The site on adenosylcobinamide kinase from Desulfovibrio posed a problem of mixed chemistry. A binder had to cover nonpolar side chains on helices and loops while also satisfying the backbone polar groups and acidic residues exposed among them. The starting design was a 63-residue minibinder that laid two helices across this surface. All structures and outcomes described here were computed, and none was measured.

Target sequence: MGSDITLFVGGASSGKSRLAEACAERLASSRLYIATMRPMDAEAELRVARHRARRGAGWQTVEAGAQLRASLEACPEAGVLLLDSLGSWISGMLCQVYAPDKDIQDSFPASPAQLDQCEEDVQQELEAFFAALPALTRPLVVVSEEAGLGLVPADPLSRRFRDILGRSNQRLAACANRVQLVSCGLALRLK

Starting binder sequence: MSEAEKEYNKLYKEAMKDFKKYAKKKLKENGGSERAIKQVRYDLQKFFMFMYDLQQIIAALSR

Modelled complex:
């Protein structure tokens, strides 16, 4: 039988990460946290350190790079993988469109062509990630951000993010064994 | 476009204007180094995800 995938999707402060961590803890005693935002400021580094400390024994952490698929093979001794979050990975990839030259006046906002290229790069990595899932032998828990219930942004980068995230959530939900919508710290089972 | 959407997009535009000033200063102070570019991309992602979370809260409060 194929992969074992659980998706937690929810809005800001919904509790989706905490519920996903609890899910991973029930699945295995050795767990890999795949972090999708690398802190580069002291306050964020402290917050990450506190989060690691509260997670406690049995967790290891790796940072997802641009090649999201590669993180699925990290830490072979871990019995479960937790990707937190797909939305943060997508946003991090899209922010690569910020590419200044000597004079940064023309580097942002990105042109439509730059946004198209950046989106193509993101979609290529997402295709590689999704293509790897059927062969995955360890349970995967994915946290993602809700995409359809918010305001419609005017900003082109924000619109691309919302569309990519929404399509990716649909694709995850299609291949996942369980899908949970998280609100107010509670999960509503969708699948 | 709803009034909440108009107000959010106005806020986003003003905040992005300030972010661009920050980014320009950061890169000039550091000679456009790869480290400084990575820092600005991190700061942009953090700003972007904060604004994404904020619009969801505004949407919920506007119902």
């Amino acid at each position: 039988m194929g992969s074992d995938i659980t998706l937690f999707v929810g809005g800001a402060s919904s509790g989706k990460s905490r519920l996903a961590e609890a899910c991973a803890e029930r699945l295995a005693s050795s767990r890999l946290y795949i972090a999708t935002m690398r802190p580069m400021d002291a306050e964020a580094e402290l917050r990450v350190a506190r989060h690691r400390a509260r997670r406690g024994a049995g967790w290891q952490t790796v940072e997802a790079g641009a090649q999201l698929r590669a993180s699925l093979e990290a830490c072979p001794e871990a019995g479960v993988l937790l990707l937190d979050s797909l939305g943060s990975w997508i946003s991090g990839m899209l922010c690569q469109v910020y590419a200044p030259d000597k004079d940064i006046q023309d580097s942002f906002p990105a042109s439509p062509a730059q946004l198209d290229q950046c989106e193509e790069d993101v979609q290529q990595e997402l295709e590689a990630f999704f293509a790897a899932l059927p062969a995955l032998t360890r349970p995967l828990v994915v946290v993602s951000e809700e995409a359809g219930l918010g305001l419609v942004p005017a900003d082109p980068l924000s619109r691309r993010f919302r569309d990519i995230l929404g399509r990716s959530n649909q694709r995850l939900a299609a291949c996942a064994n369980r899908v949970q919508l998280v609100s107010c710290g509670l999960a509503l089972r969708l699948k | 476009m709803s009034e909440a959407e108009k107000e959010y997009n106005k806020l986003y535009k003003e905040a992005m204007k300030d972010f661009k000033k920050y980014a320009k200063k950061k890169l000039k102070e550091n000679g456009g180094s790869e480290r400084a570019i990575k820092q600005v991309r991190y700061d942009l992602q953090k700003f972007f995800m904060f604004m994404y979370d904020l619009q969801q809260i505004i949407a919920a409060l506007s119902r």

The p.Ile37Gln/p.Leu44Met/p.Gln56Asn/p.Ala59Ile mutant was assessed against the starting design, and its predicted binding was judged far worse. Binder Ile37 had lain against target Pro100, Leu44 against target Cys95 and Phe108, and Ala59 against target Gly150 and Leu151, while Gln56 had hydrogen-bonded to the target backbone. No reliable complex emerged, so the damage could not be traced to one mutation.

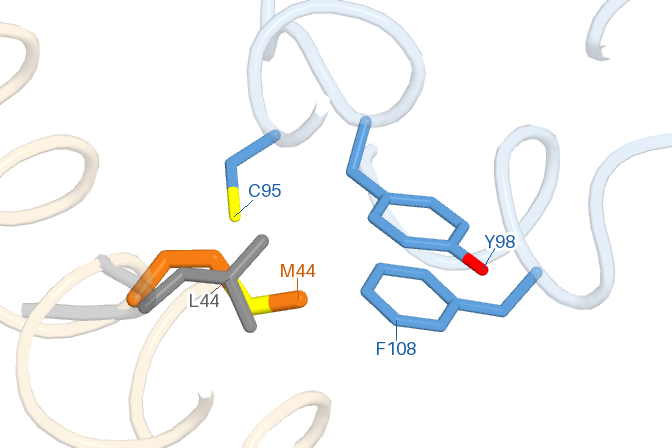
The p.Leu44Met mutation near target Cys95, Tyr98 and Phe108, with the old side chain gray, the new one orange and target residues blue. Throughout, dashed lines are the polar contacts of just the one model drawn; some don't hold up in repeat predictions, and the text doesn't count them.

The effect of p.Asn9Gln was to lower predicted affinity. In the binder's first helix, Asn9 had touched target Pro153 and Ala154 and hydrogen-bonded to the Ala154 backbone. Glutamine kept only the packing against Ala154, and binder Glu5 lost its bond to target Val152. The extra methylene probably carried the amide past its partner.

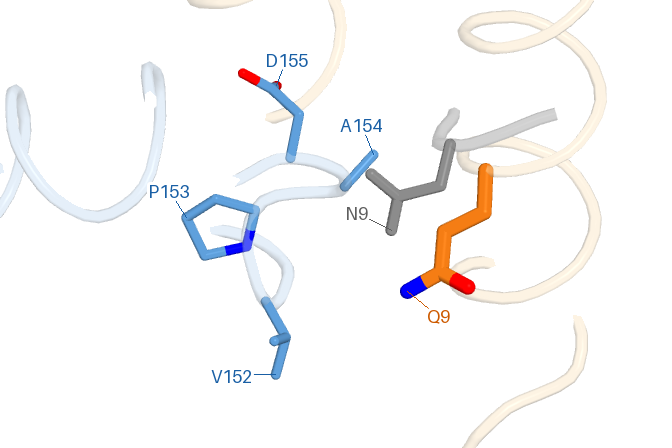
The p.Asn9Gln mutation beside target Val152, Pro153, Ala154 and Asp155.

Modelled binding under p.Phe48Leu was improved, and this mutant became the running best. Leucine, in the binder's second helix, met the same target residues as phenylalanine: Ser91, Leu157, Ser158 and Phe161. Small contacts were gained and lost elsewhere. The unchanged partners left the gain unexplained, although a smaller, more flexible hydrophobic group may have fitted more comfortably.

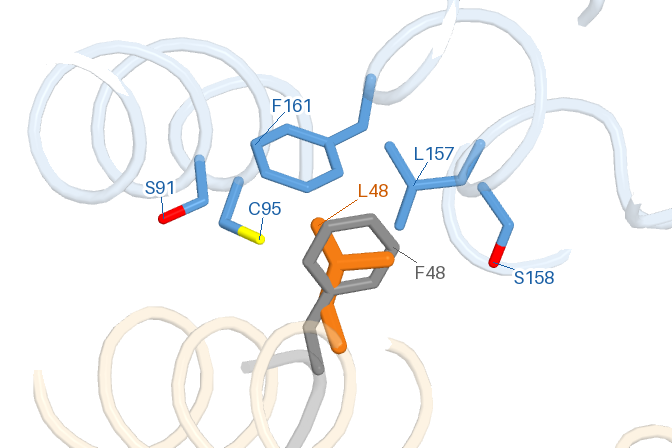
The p.Phe48Leu mutation among target Ser91, Cys95, Leu157, Ser158 and Phe161.

The binder with p.Gln45Val was predicted to underperform the running best by a wide margin. Gln45, in the second helix, had nestled among target Met37, Ser91, Gly92 and Cys95, hydrogen-bonding to Ser91 and the Ser88 backbone. No dependable binding arrangement was found with valine, whose short, branched, nonpolar side chain could supply neither bond and presumably lacked the reach.

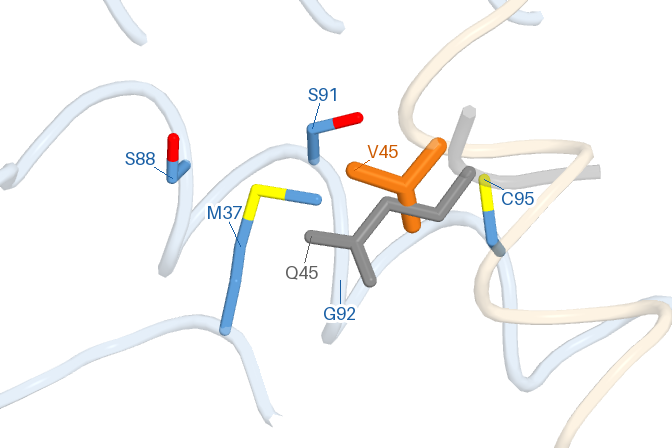
The p.Gln45Val mutation near target Met37, Ser88, Ser91, Gly92 and Cys95.

When p.Gln55Ser was compared with the running best, its computed binding was judged about equivalent, and it was not retained. Serine gave up the packing against target Gly150 but still touched Leu151 and bonded to it backbone to backbone. The long glutamine side chain therefore appeared dispensable.

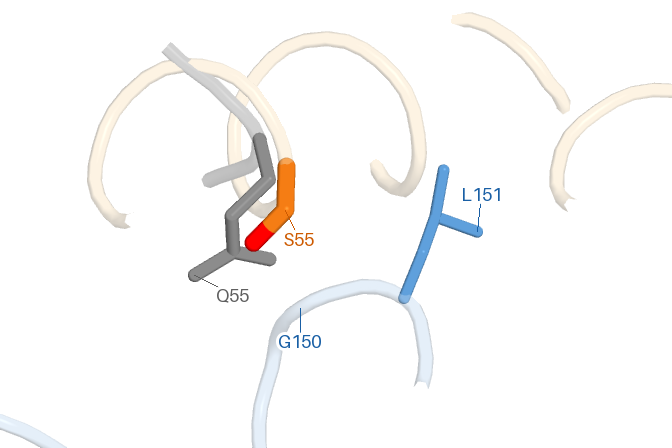
The p.Gln55Ser mutation beside target Gly150 and Leu151.

The combination p.Val40Phe/p.Tyr42Lys/p.Gln45Asn/p.Met49Lys sharply lowered predicted affinity. Binder Val40 had touched target Tyr98, Tyr42 had covered the target loop from Pro39 to Asp41, and Met49 had met target Ser91, Glu145 and Phe161. The mutant could not be placed with confidence. Introducing charges at packed positions and shortening the hydrogen-bonding amide of binder residue 45 were both plausible causes.

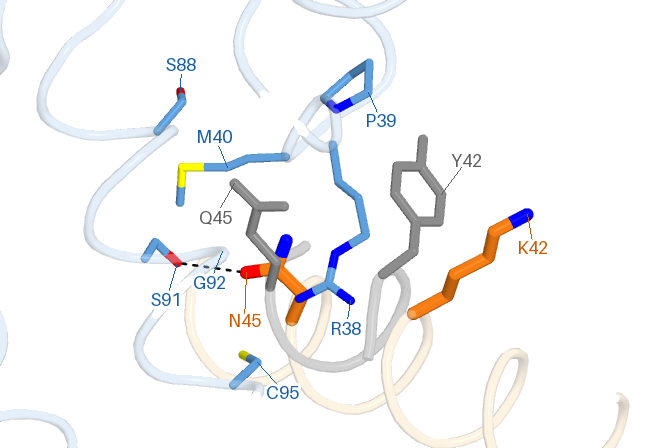
The p.Gln45Asn and p.Tyr42Lys mutations near target Arg38, Pro39, Met40, Ser88 and Ser91.

Predicted binding under p.Phe19Asn/p.Ala23Glu/p.Val40Phe/p.Ala59Glu was severely impaired, with no credible complex. Binder Phe19 and Ala23 had both rested on target Phe108, Val40 on target Tyr98, and Ala59 on target Gly150 and Leu151. Polar or charged groups probably suited these nonpolar patches poorly, although the added bulk at binder position 40 could also have contributed.

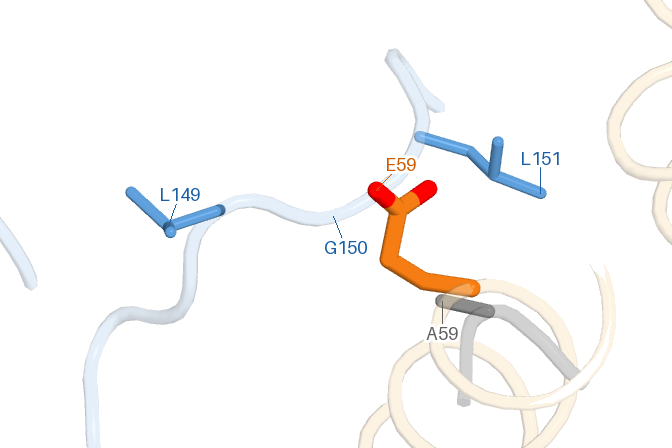
The p.Ala59Glu mutation beside target Leu149, Gly150 and Leu151.

The binder with p.Leu48Val was expected to underperform the running best. Valine still touched target Leu157 and Phe161 but no longer reached Ser91 or Ser158. Together with the phenylalanine result, this suggested a preferred size, with leucine filling a space that valine left partly empty.

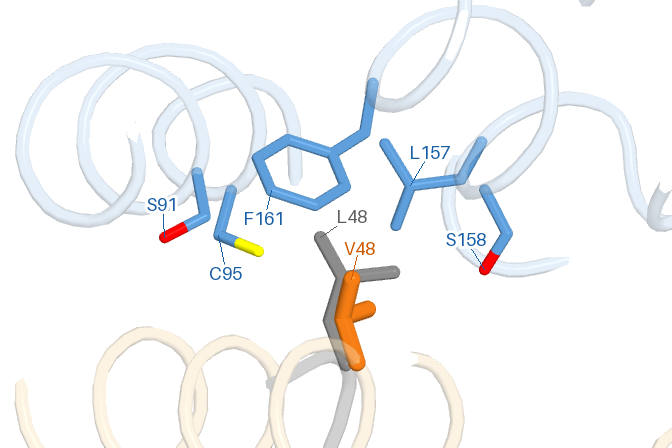
The p.Leu48Val mutation among target Ser91, Cys95, Leu157, Ser158 and Phe161.

The p.Asn9Ser/p.Leu48Tyr/p.Met49Gln/p.Tyr52Ser mutant was judged far worse than the running best in modelled binding. Neither new serine held a stable contact, whereas binder Asn9 and Tyr52 had both packed on the target and bonded to its backbone. Binder Tyr48 met target Asp155 and Leu157 but missed Phe161, and Gln49 only grazed target Met37. The whole binder shifted, consistent with several anchors being disturbed at once.

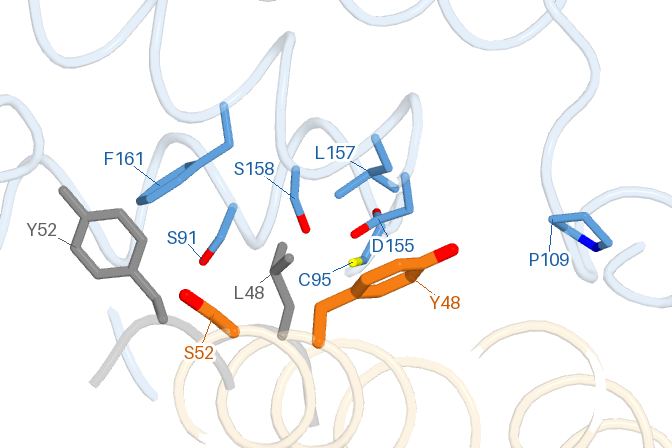
The p.Leu48Tyr and p.Tyr52Ser mutations near target Ser91, Asp155, Leu157 and Phe161.

The combination p.Tyr12Leu/p.Lys38Glu/p.Gln45His/p.Gln55Ser raised predicted affinity, and all four mutations were carried forward. Binder Leu12 gave up the tyrosine's hydrogen bonds to target Asp155 and Ser158 and packed on Pro153 and Asp155. Binder His45 kept the bond to target Ser91 and exchanged a backbone bond to Ser88 for one to Gly92. Binder Glu38 still touched target Met40, and Ser55 still touched target Leu151. No mutation could be credited individually, and p.Gln55Ser alone had been about neutral.

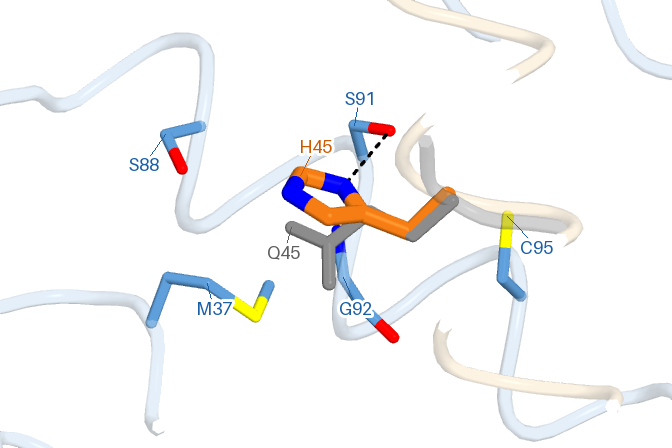
The p.Gln45His mutation among target Met37, Ser88, Ser91, Gly92 and Cys95.

Computed binding under p.Tyr52Asn was roughly preserved, and the running best stayed unchanged. Asparagine kept the hydrogen bond to the target Glu146 backbone and the contact with Phe161, but lost the bond to Ala147 and the packing on Glu146, Arg162 and Leu165. The retained interactions may have mattered more than the breadth of the ring.

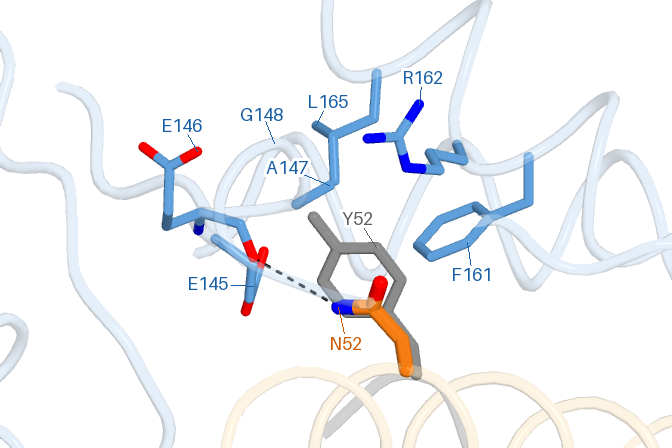
The p.Tyr52Asn mutation near target Glu146, Ala147, Phe161, Arg162 and Leu165.

The binder with p.Leu12Asn/p.Arg35Glu/p.Glu38Leu/p.Ser55Asp was predicted to fall far short of the running best. Binder Asn12 traded packing on target Pro153 and Asp155 for a bond to the Asp155 backbone, and Asp55 put a charge against target Leu151. Binder Leu38 still met target Met40, and Glu35 removed a like-charge pairing with target Arg38. Any benefit was apparently outweighed, perhaps by a loosening of the first helix, where Ala4 and Glu5 lost contacts with target Leu151 and Val152, respectively.

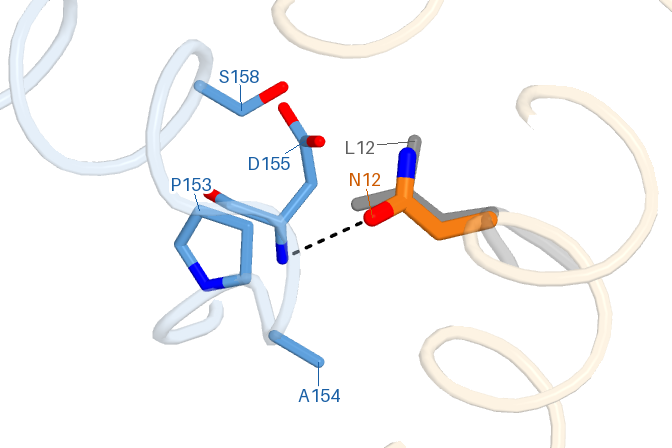
The p.Leu12Asn mutation beside target Pro153, Ala154, Asp155 and Ser158.

Set against the running best, p.Tyr8Phe/p.His45Gln/p.Lys46Ile/p.Tyr52Pro was judged worse in predicted binding. Binder Phe8 kept the tyrosine's packing, and Gln45 recovered its earlier hydrogen bonds. Binder Ile46, however, replaced a salt bridge to target Asp41 with a contact to Met37, and Pro52 touched only target Ala147. The missing ion pair, the lost backbone bonds and proline's tendency to distort helices were all possible causes.

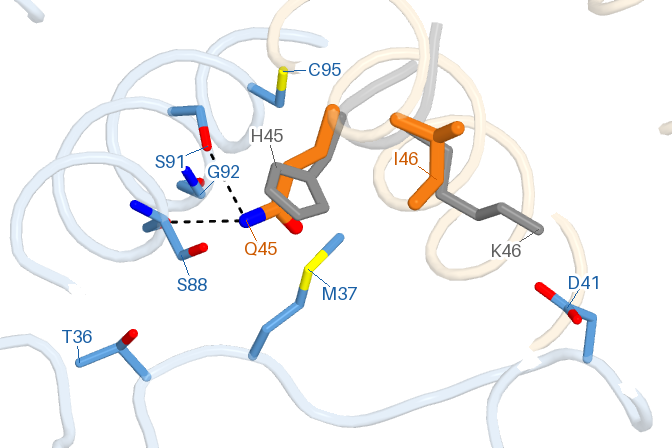
The p.His45Gln and p.Lys46Ile mutations near target Met37, Asp41, Ser88 and Ser91.

The effect of p.Lys20Arg/p.Lys46Glu/p.Tyr52His/p.Gln56Ile was to lower modelled affinity. The binder shifted, and its Arg20 reached target Tyr98 and Pro109 as well as Phe108. Binder Glu46 lost the salt bridge to target Asp41, which it would tend to repel. Binder His52 left target Glu146 and Phe161 to bond with the Leu149 and Gly150 backbone, while Ile56 gave up a bond to target Gly150 and touched Leu149. The new contacts apparently did not compensate.

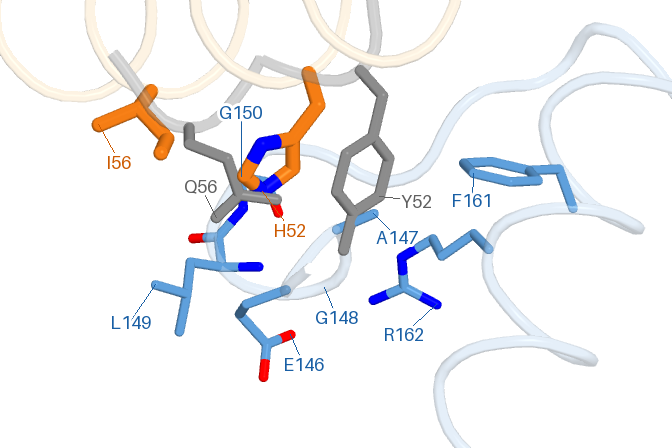
The p.Tyr52His and p.Gln56Ile mutations near target Glu146, Ala147, Leu149, Gly150 and Phe161.

Predicted binding under p.Ile37Gln/p.Arg41Asn/p.Leu44Val/p.Asp53Leu was severely impaired. Binder Arg41 had bonded to the backbone of target Gln96 and Tyr98, and Leu44 had packed among target Cys95, Pro109 and Leu157, so shorter replacements may have fallen short of these partners. Binder Ile37 and Asp53 had touched target Pro100 and Ala12, respectively. No trustworthy complex was obtained to separate the effects.

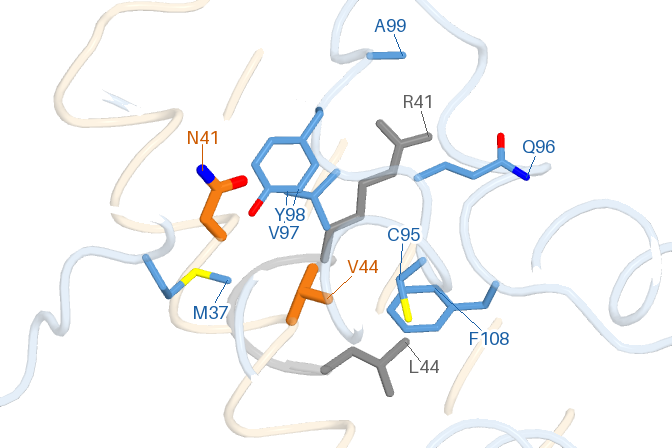
The p.Leu44Val and p.Arg41Asn mutations near target Cys95, Gln96, Tyr98 and Phe108.

The best design overall was thus p.Tyr12Leu/p.Lys38Glu/p.Gln45His/p.Phe48Leu/p.Gln55Ser. It was predicted to bind far better than the starting design, through a confidently modelled interface.

Final binder sequence: MSEAEKEYNKLLKEAMKDFKKYAKKKLKENGGSERAIEQVRYDLHKFLMFMYDLSQIIAALSR

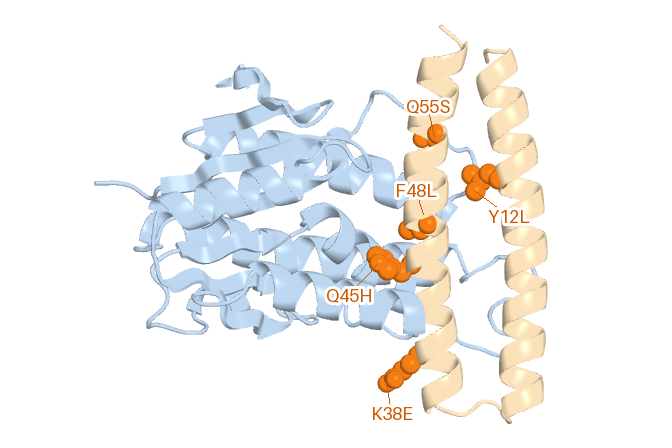
The whole final complex, with the target pale blue, the binder pale orange and side chains that differ from the start as orange spheres.

Taken together, the predictions favored a second helix anchored by a medium-sized hydrophobic residue at binder position 48, where leucine surpassed phenylalanine and valine against target Leu157 and Phe161. Binder position 45 was best served by histidine or glutamine, able to hydrogen-bond to target Ser91 and the nearby backbone. On the first helix, Asn9 suited the backbone around target Ala154 better than glutamine did. Binder position 52 accepted tyrosine or asparagine, both of which engaged target Glu146 and Phe161, and position 55 needed no more than serine.

Less directly, the combined mutants supported keeping binder Lys46 opposite target Asp41, a long hydrogen-bond donor at binder position 41, and nonpolar packing from binder positions 12, 19, 23, 37, 44, 49 and 59. The predictions disfavored shortening side chains at positions 45 and 48 and, more tentatively, placing charges against target Phe108, Leu151 or Phe161.